The target is an SRPBCC domain-containing protein from Actinomycetes, possibly a single domain of it: MPDIRHRVGVYAPQQQVYDTVRTPEGVSKWWMPARGDGEHALEFGDQDEPVLTTRVTELVPGRRVRWECVTGPGEWVGTTITFDFSPGPAAGETVVNFTHADWREPVEFMHHCSTRWGQFLFSLKNGLEHGGWQPVADMPRASSWN

The starting design is a 93-residue minibinder: MEDREAYVIIYYRSKDGSRKRRVPFYVTVSPDMTLEEFKEAVKKELEKGAGLKKGEPPLTPEEIEEIIEALEKQLKKEEFNPEDGKAVILLVR

A model of the two together, with the target as the first chain:
Amino acid sequence: MPDIRHRVGVYAPQQQVYDTVRTPEGVSKWWMPARGDGEHALEFGDQDEPVLTTRVTELVPGRRVRWECVTGPGEWVGTTITFDFSPGPAAGETVVNFTHADWREPVEFMHHCSTRWGQFLFSLKNGLEHGGWQPVADMPRASSWN
Amino acid sequence: MEDREAYVIIYYRSKDGSRKRRVPFYVTVSPDMTLEEFKEAVKKELEKGAGLKKGEPPLTPEEIEEIIEALEKQLKKEEFNPEDGKAVILLVR
Repeated sequence: MPDIRHRVGVYAPQQQVYDTVRTPEGVSKWWMPARGDGEHALEFGDQDEPVLTTRVTELVPGRRVRWECVTGPGEWVGTTITFDFSPGPAAGETVVNFTHADWREPVEFMHHCSTRWGQFLFSLKNGLEHGGWQPVADMPRASSWN
Repeated sequence: MEDREAYVIIYYRSKDGSRKRRVPFYVTVSPDMTLEEFKEAVKKELEKGAGLKKGEPPLTPEEIEEIIEALEKQLKKEEFNPEDGKAVILLVR
């Protein structure tokens, strides 16, 4: 099964980067409005009609966040999203290794999502390094698909 | 051997679309709990108004039965496992 992979370096403490991904409050800053308990589930988008819901399937404090996509775009259902955090080679750098795995096949929508994941991970990076979180609605579209 | 809490999120939409509810709550689950026991536990929480915001109208008995029927179908398909700790996410339309 194909996967989307990204590596980004973030000049921020590793625990802070982890908490910005793990918590609904944190992920709301760099991606989409999020709800849930952050330990069992996250729900994204509109309060009554979420565009994506995930089960939280693994938390390793400071080191890993893993989600299973339960509802959402049909191609996303059953896929797995993983963030791995580790010290980077530069002082003060945290490396995030991102994987969106278990796609049924390598389709153009998968490649479009890879570009969007790049944008979202840069939002995480810039928000933590410089403040001034950019709403997803203000980001350039990756293609006419959004 | 020890009980745990299962996180349950129900998105309910009435057939005419006029009522939409997000109903999140926890249910205590024993490691040997059956699907029938889990259904009954969820039903009791819904009857107590679990997960509803202050001021929201309560779910009717008919709405609760609709939810429990959908829950059973989903967990039979997913093969309910009280030990896996997975959140239960249910869309009822």

The site on the target spans strand residues R35, G36, A41, E43, T53, T54, R55, V70 and T71, together with loop residues D37, H40, D48, E49 and P50. It mixes charged side chains with small uncharged ones, and the binder faces it with three strands and nearby loops. All structures and binding effects here come from computation, not experiment. Each candidate is made from the best design so far and compared with it.

What does Y26K + I89M, in the binder's second and third strands, do to the starting design?

Result: It scores far below the start and is dropped. Binder Y26 donates a hydrogen bond to target D37, while I89 rests against target T53, R55 and V70. With lysine and methionine there, the binder has no reliable placement. Either mutation could be responsible.

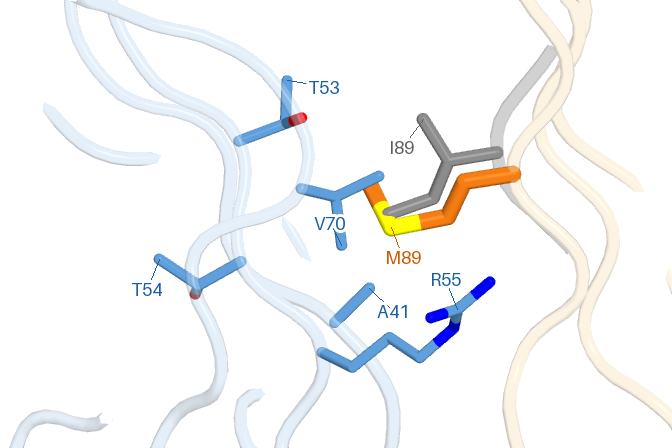
I89M is shown near target A41, T53, T54, R55 and V70, with the old side chain gray, the new one orange and target residues blue. Throughout, dashed lines are the polar contacts of just the one model drawn; a bond that most other predictions lack is treated as absent in the text.

How does A87P + I89L, in a binder loop and the third strand, compare?

Result: This pair is predicted to diminish binding sharply, and the start stays. Binder A87 lies against target H40 and makes a backbone hydrogen bond to R55. Proline restricts the backbone and lacks an amide hydrogen, while leucine branches differently from isoleucine. Either might explain why the modelled complex becomes uncertain.

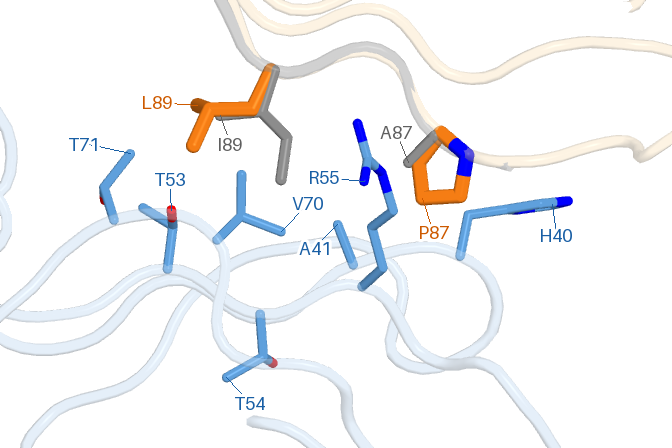
A87P + I89L is laid onto the earlier design's pose, beside target H40, A41, T53, T54, R55, V70 and T71.

What about K53Y, in a binder loop?

Result: The candidate scores below the start and is set aside. Binder K53 only grazes target Q47, yet the tyrosine variant finds no dependable position. So faint a contact does not explain this, though a positive charge may be useful near the target's acidic loop.

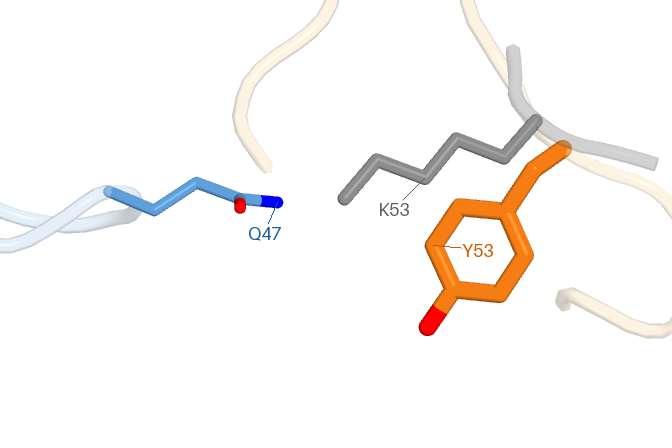
K53Y is shown with target Q47.

What happens with A87G, alone in its binder loop?

Result: Predicted binding falls steeply, so alanine stays. Glycine could in principle keep the backbone hydrogen bond to target R55, but it has no methyl group to set against H40, and it makes a loop more flexible. These differences may be why no convincing complex emerges.

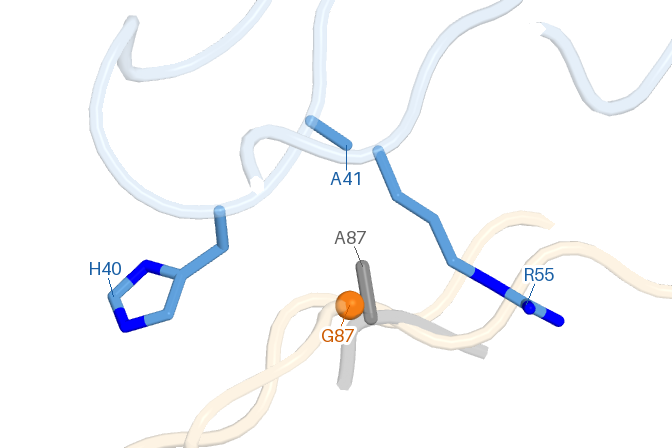
A87G is shown with target H40, A41 and R55.

How does L91K, in the binder's third strand, fare?

Result: It is predicted to boost binding and becomes the best design so far. Leucine leans on target T71, whereas lysine holds no consistent contact in this model. The contacts therefore do not account for the gain, although a positive charge may suit the neighborhood of target E49.

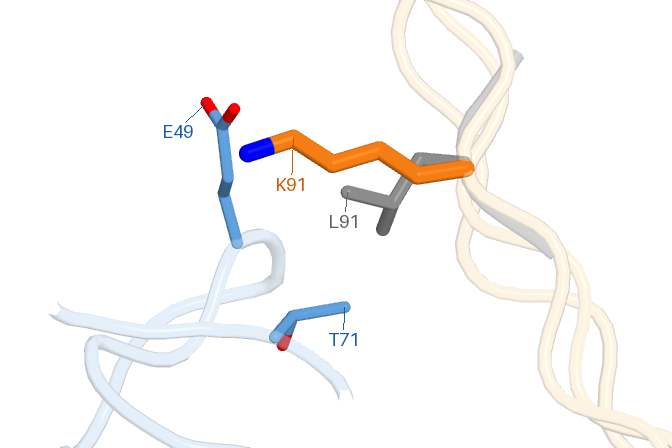
L91K is shown with target E49 and T71.

With K91 in place, what does I9Y do in the binder's first strand?

Result: The candidate lands far below the best design so far and is discarded. Binder I9 sits against target E43, and tyrosine leaves the docking uncertain. The larger ring may not fit where a compact, strand-favoring side chain does.

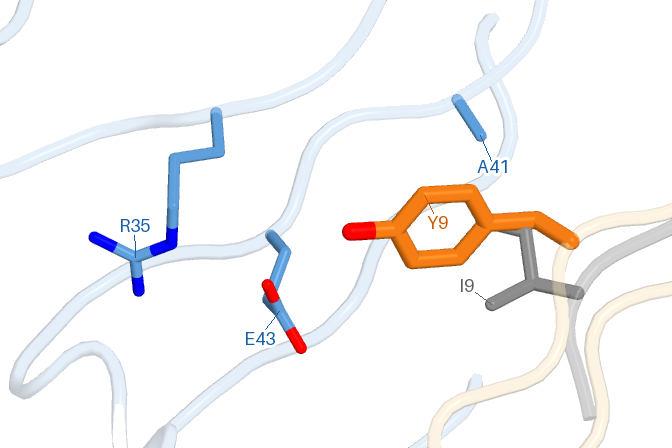
I9Y is shown with target R35, A41 and E43.

What comes of K44E + D84N, in the binder's first helix and a loop?

Result: Together they are predicted to diminish binding, and neither is kept. Neither position keeps in touch with the target, before or after. Elsewhere, binder Y7 gains contact with target D37 and binder E78 pairs with target R55, so the contacts leave the decline unexplained.

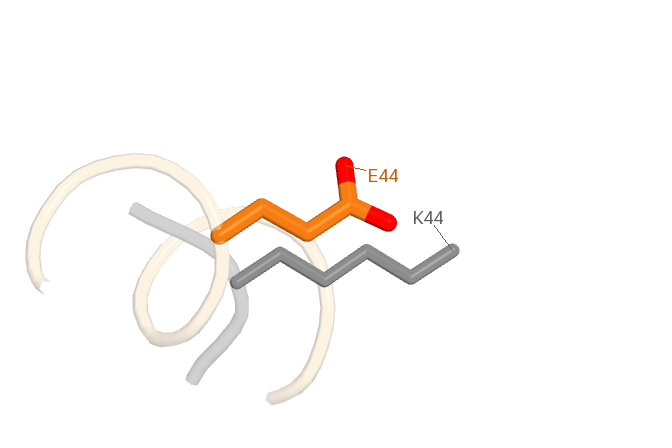
K44E is shown with no target residue close enough to draw.

And R13N, in the binder's first strand?

Result: This one scores below the best design so far, which keeps its arginine. Binder R13 forms a salt bridge with target E49, while the shorter, neutral asparagine has no lasting partner. Losing that charge pair is the likely cost.

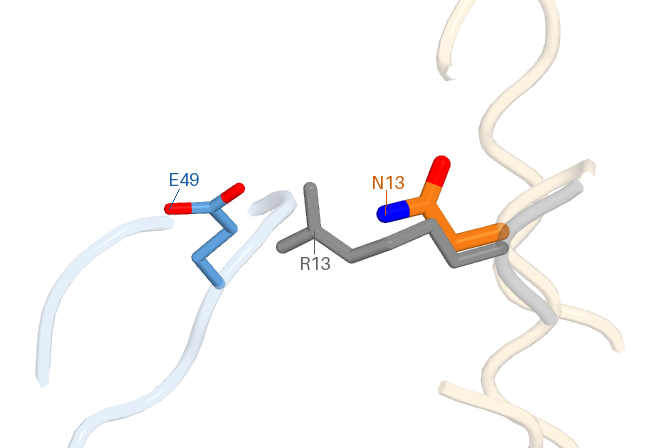
R13N is shown with target E49.

Where does R22W, in the binder's second strand, rank?

Result: It scores about level with the best design so far and is not adopted. Binder R22 lies against target R35 and E43, forming a salt bridge with E43 while sharing R35's positive charge. Tryptophan retains none of this, but binder Y7 now meets target D37, and binder R21 hydrogen-bonds to the backbone of target Q47. Those gains and the relief from repulsion may offset the loss.

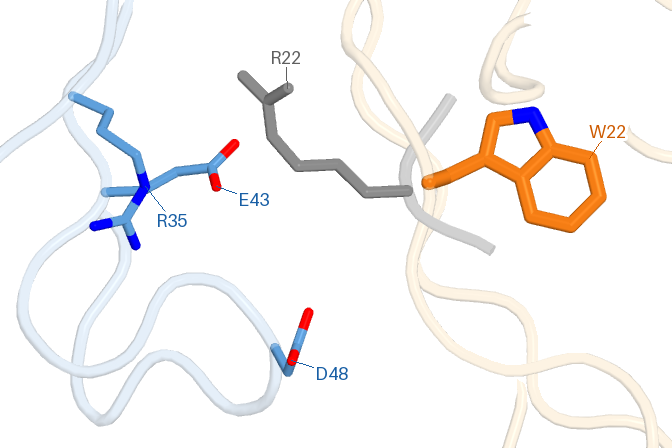
R22W is shown with target R35, E43 and D48.

What is the effect of Y7R, in the binder's first strand?

Result: A large drop in binding is predicted, and tyrosine remains. Binder Y7 covers target H40 and A41, and with arginine the binder has no trustworthy placement. This patch seems to prefer an aromatic surface to a flexible, charged chain, even with acidic target D37 nearby.

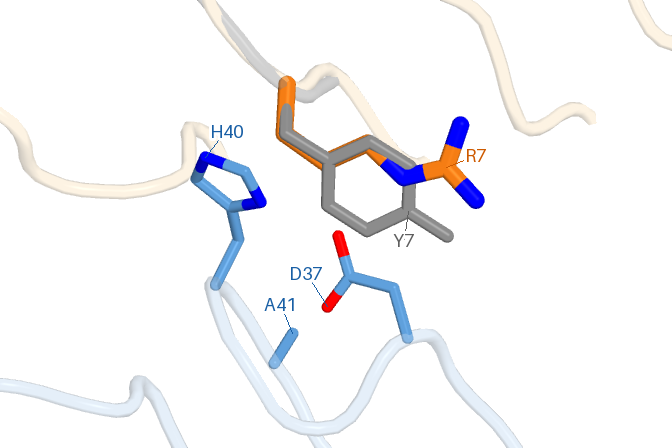
Y7R is laid onto the earlier design's pose, beside target D37, H40 and A41.

How does P24V + K86R, in the binder's second strand and a loop, turn out?

Result: It scores far above the best design so far, and both mutations are carried forward. Binder V24 just brushes target E43, where proline had no regular contact. R86 lies along target R55 as lysine did, despite their like charges, and binder Y7 adds contact with target D37. Valine may make a better strand than proline, and arginines can stack on each other, but neither mutation can be credited alone.

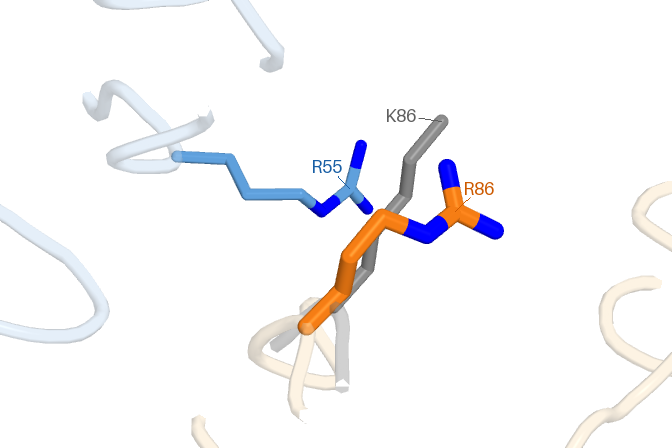
K86R is shown with target R55.

From there, what does E5Y + R86E do in the binder's first strand and that same loop?

Result: The pair is predicted to diminish binding and is left behind. Binder position 5 skims target H40 with either side chain. Glutamate at 86 might be expected to attract target R55, but it loses that contact and only grazes H40. Binder K20 gains a salt bridge to target E49, while binder R22 loses touch with target R35 and D48. The lost packing may matter, though the two mutations cannot be separated.

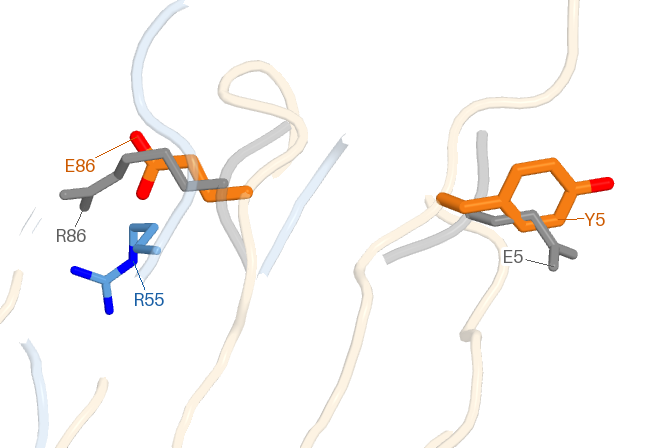
R86E, from E5Y + R86E, is shown with target R55.

What about A87L, next door in the binder loop?

Result: It falls far below the best design so far, so A87 stays. Leucine touches target H40, A41 and R55, but the backbone hydrogen bond to R55 disappears, as does binder R86's contact with that residue. Taken with glycine's outcome, this suggests that alanine is the size that lets the loop sit close.

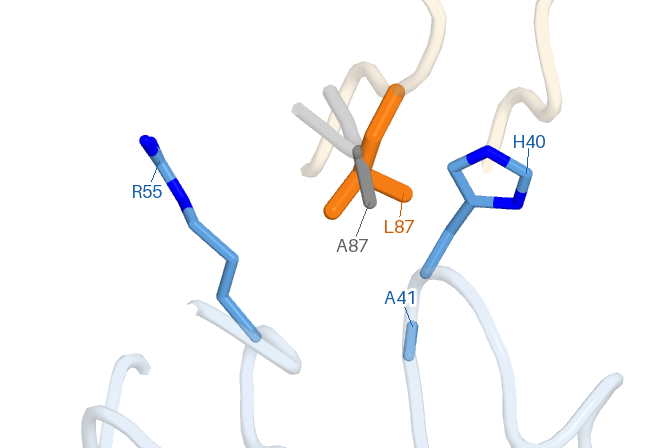
A87L is shown with target H40, A41 and R55.

How does E56K, in another binder loop, compare?

Result: Predicted binding is essentially unchanged, and the mutation is not kept. Binder E56 sits near the similarly charged target D48, and lysine turns that repulsion into a salt bridge. The pairing may add little because water competes for charges at the rim of an interface.

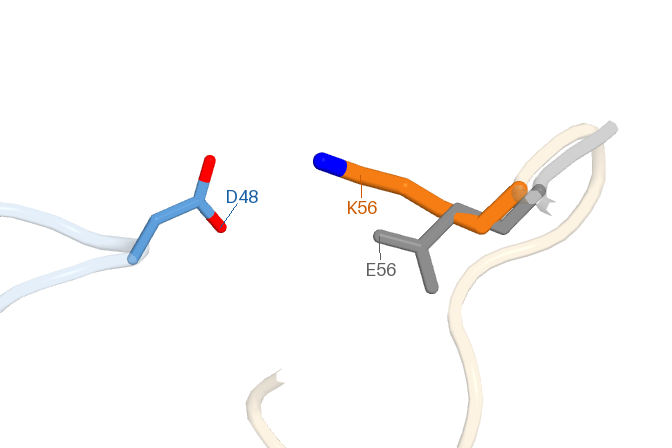
E56K is shown with target D48.

What happens with R22Q, in the binder's second strand?

Result: The candidate scores far below the best design so far and is dropped. Binder R22 here reaches target R35, E43 and D48, while glutamine offers only a hydrogen bond to E43. Binder I9 also loses its contact with E43, and new salt bridges from binder K20 to target E49 and binder R86 to target E68 do not compensate. Since tryptophan was tolerated in an earlier design, size may matter here more than charge alone.

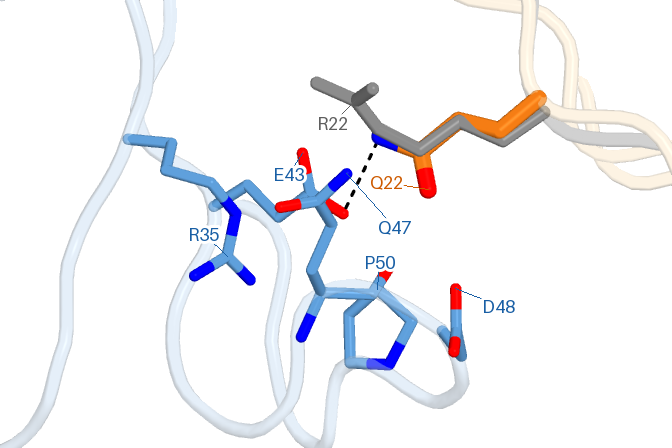
R22Q is shown with target R35, E43, Q47, D48 and P50.

How does I89Q, in the binder's third strand, fare?

Result: It is predicted to diminish binding greatly, and isoleucine is retained. Binder I89 nestles among target T53, R55 and V70, and with glutamine the complex cannot be modelled reliably. A polar amide is probably a poor match for the carbon-rich parts of those side chains.

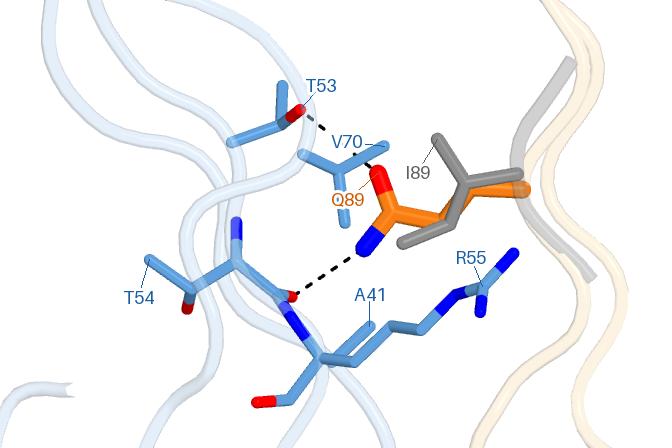
I89Q is shown with target A41, T53, T54, R55 and V70.

And what does I89T do at the same binder position?

Result: It scores far below the best design so far and is not taken up. Threonine branches near the backbone as isoleucine does, but is smaller and carries a hydroxyl. The placement is again uncertain, suggesting that the patch at target T53, R55 and V70 needs hydrophobic bulk as well as branching.

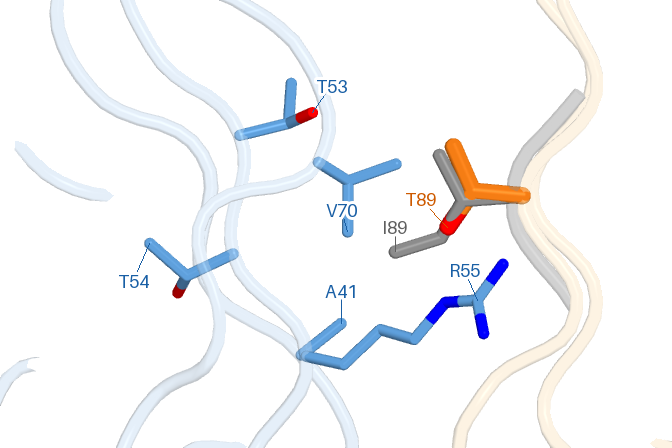
I89T is shown with target A41, T53, T54, R55 and V70.

The overall best design carries P24V + K86R + L91K and scores far above the start: MEDREAYVIIYYRSKDGSRKRRVVFYVTVSPDMTLEEFKEAVKKELEKGAGLKKGEPPLTPEEIEEIIEALEKQLKKEEFNPEDGRAVILKVR

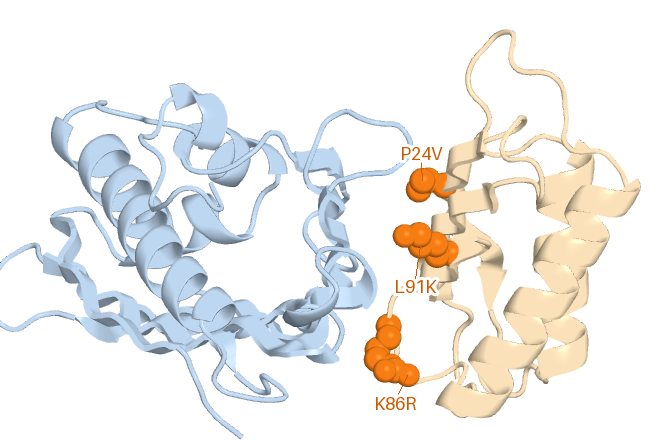
The whole final complex is shown with the target pale blue, the binder pale orange and the side chains that differ from the start as orange spheres.

This interface is predicted with confidence. In it, binder K91 forms a salt bridge with target E49, and binder K53 forms one with target D48. Binder Y11 hydrogen-bonds to target E43 and T53 and lies against P50, while binder Y26 bonds to target D37. Y11 was never mutated, and Y26 only as part of a pair.

For this target, the predictions favor closely fitted, uncharged side chains at the core of the interface. The binder does best with aromatic Y7 over target H40 and A41, compact I9 against E43, small A87 beside H40 with its backbone bonded to R55, and hydrophobic I89 against T53, R55 and V70. Toward the target's acidic E43, D48 and E49, they favor long, positive binder side chains at 13, 22, 53 and 91, although tryptophan is tolerated at 22. They also favor binder V24 and R86 as a pair. They argue against charge at 7, extra bulk at 9, glycine or leucine at 87, polar residues at 89, and shorter neutral ones at 13 or 22. An added salt bridge is not enough by itself to boost predicted binding.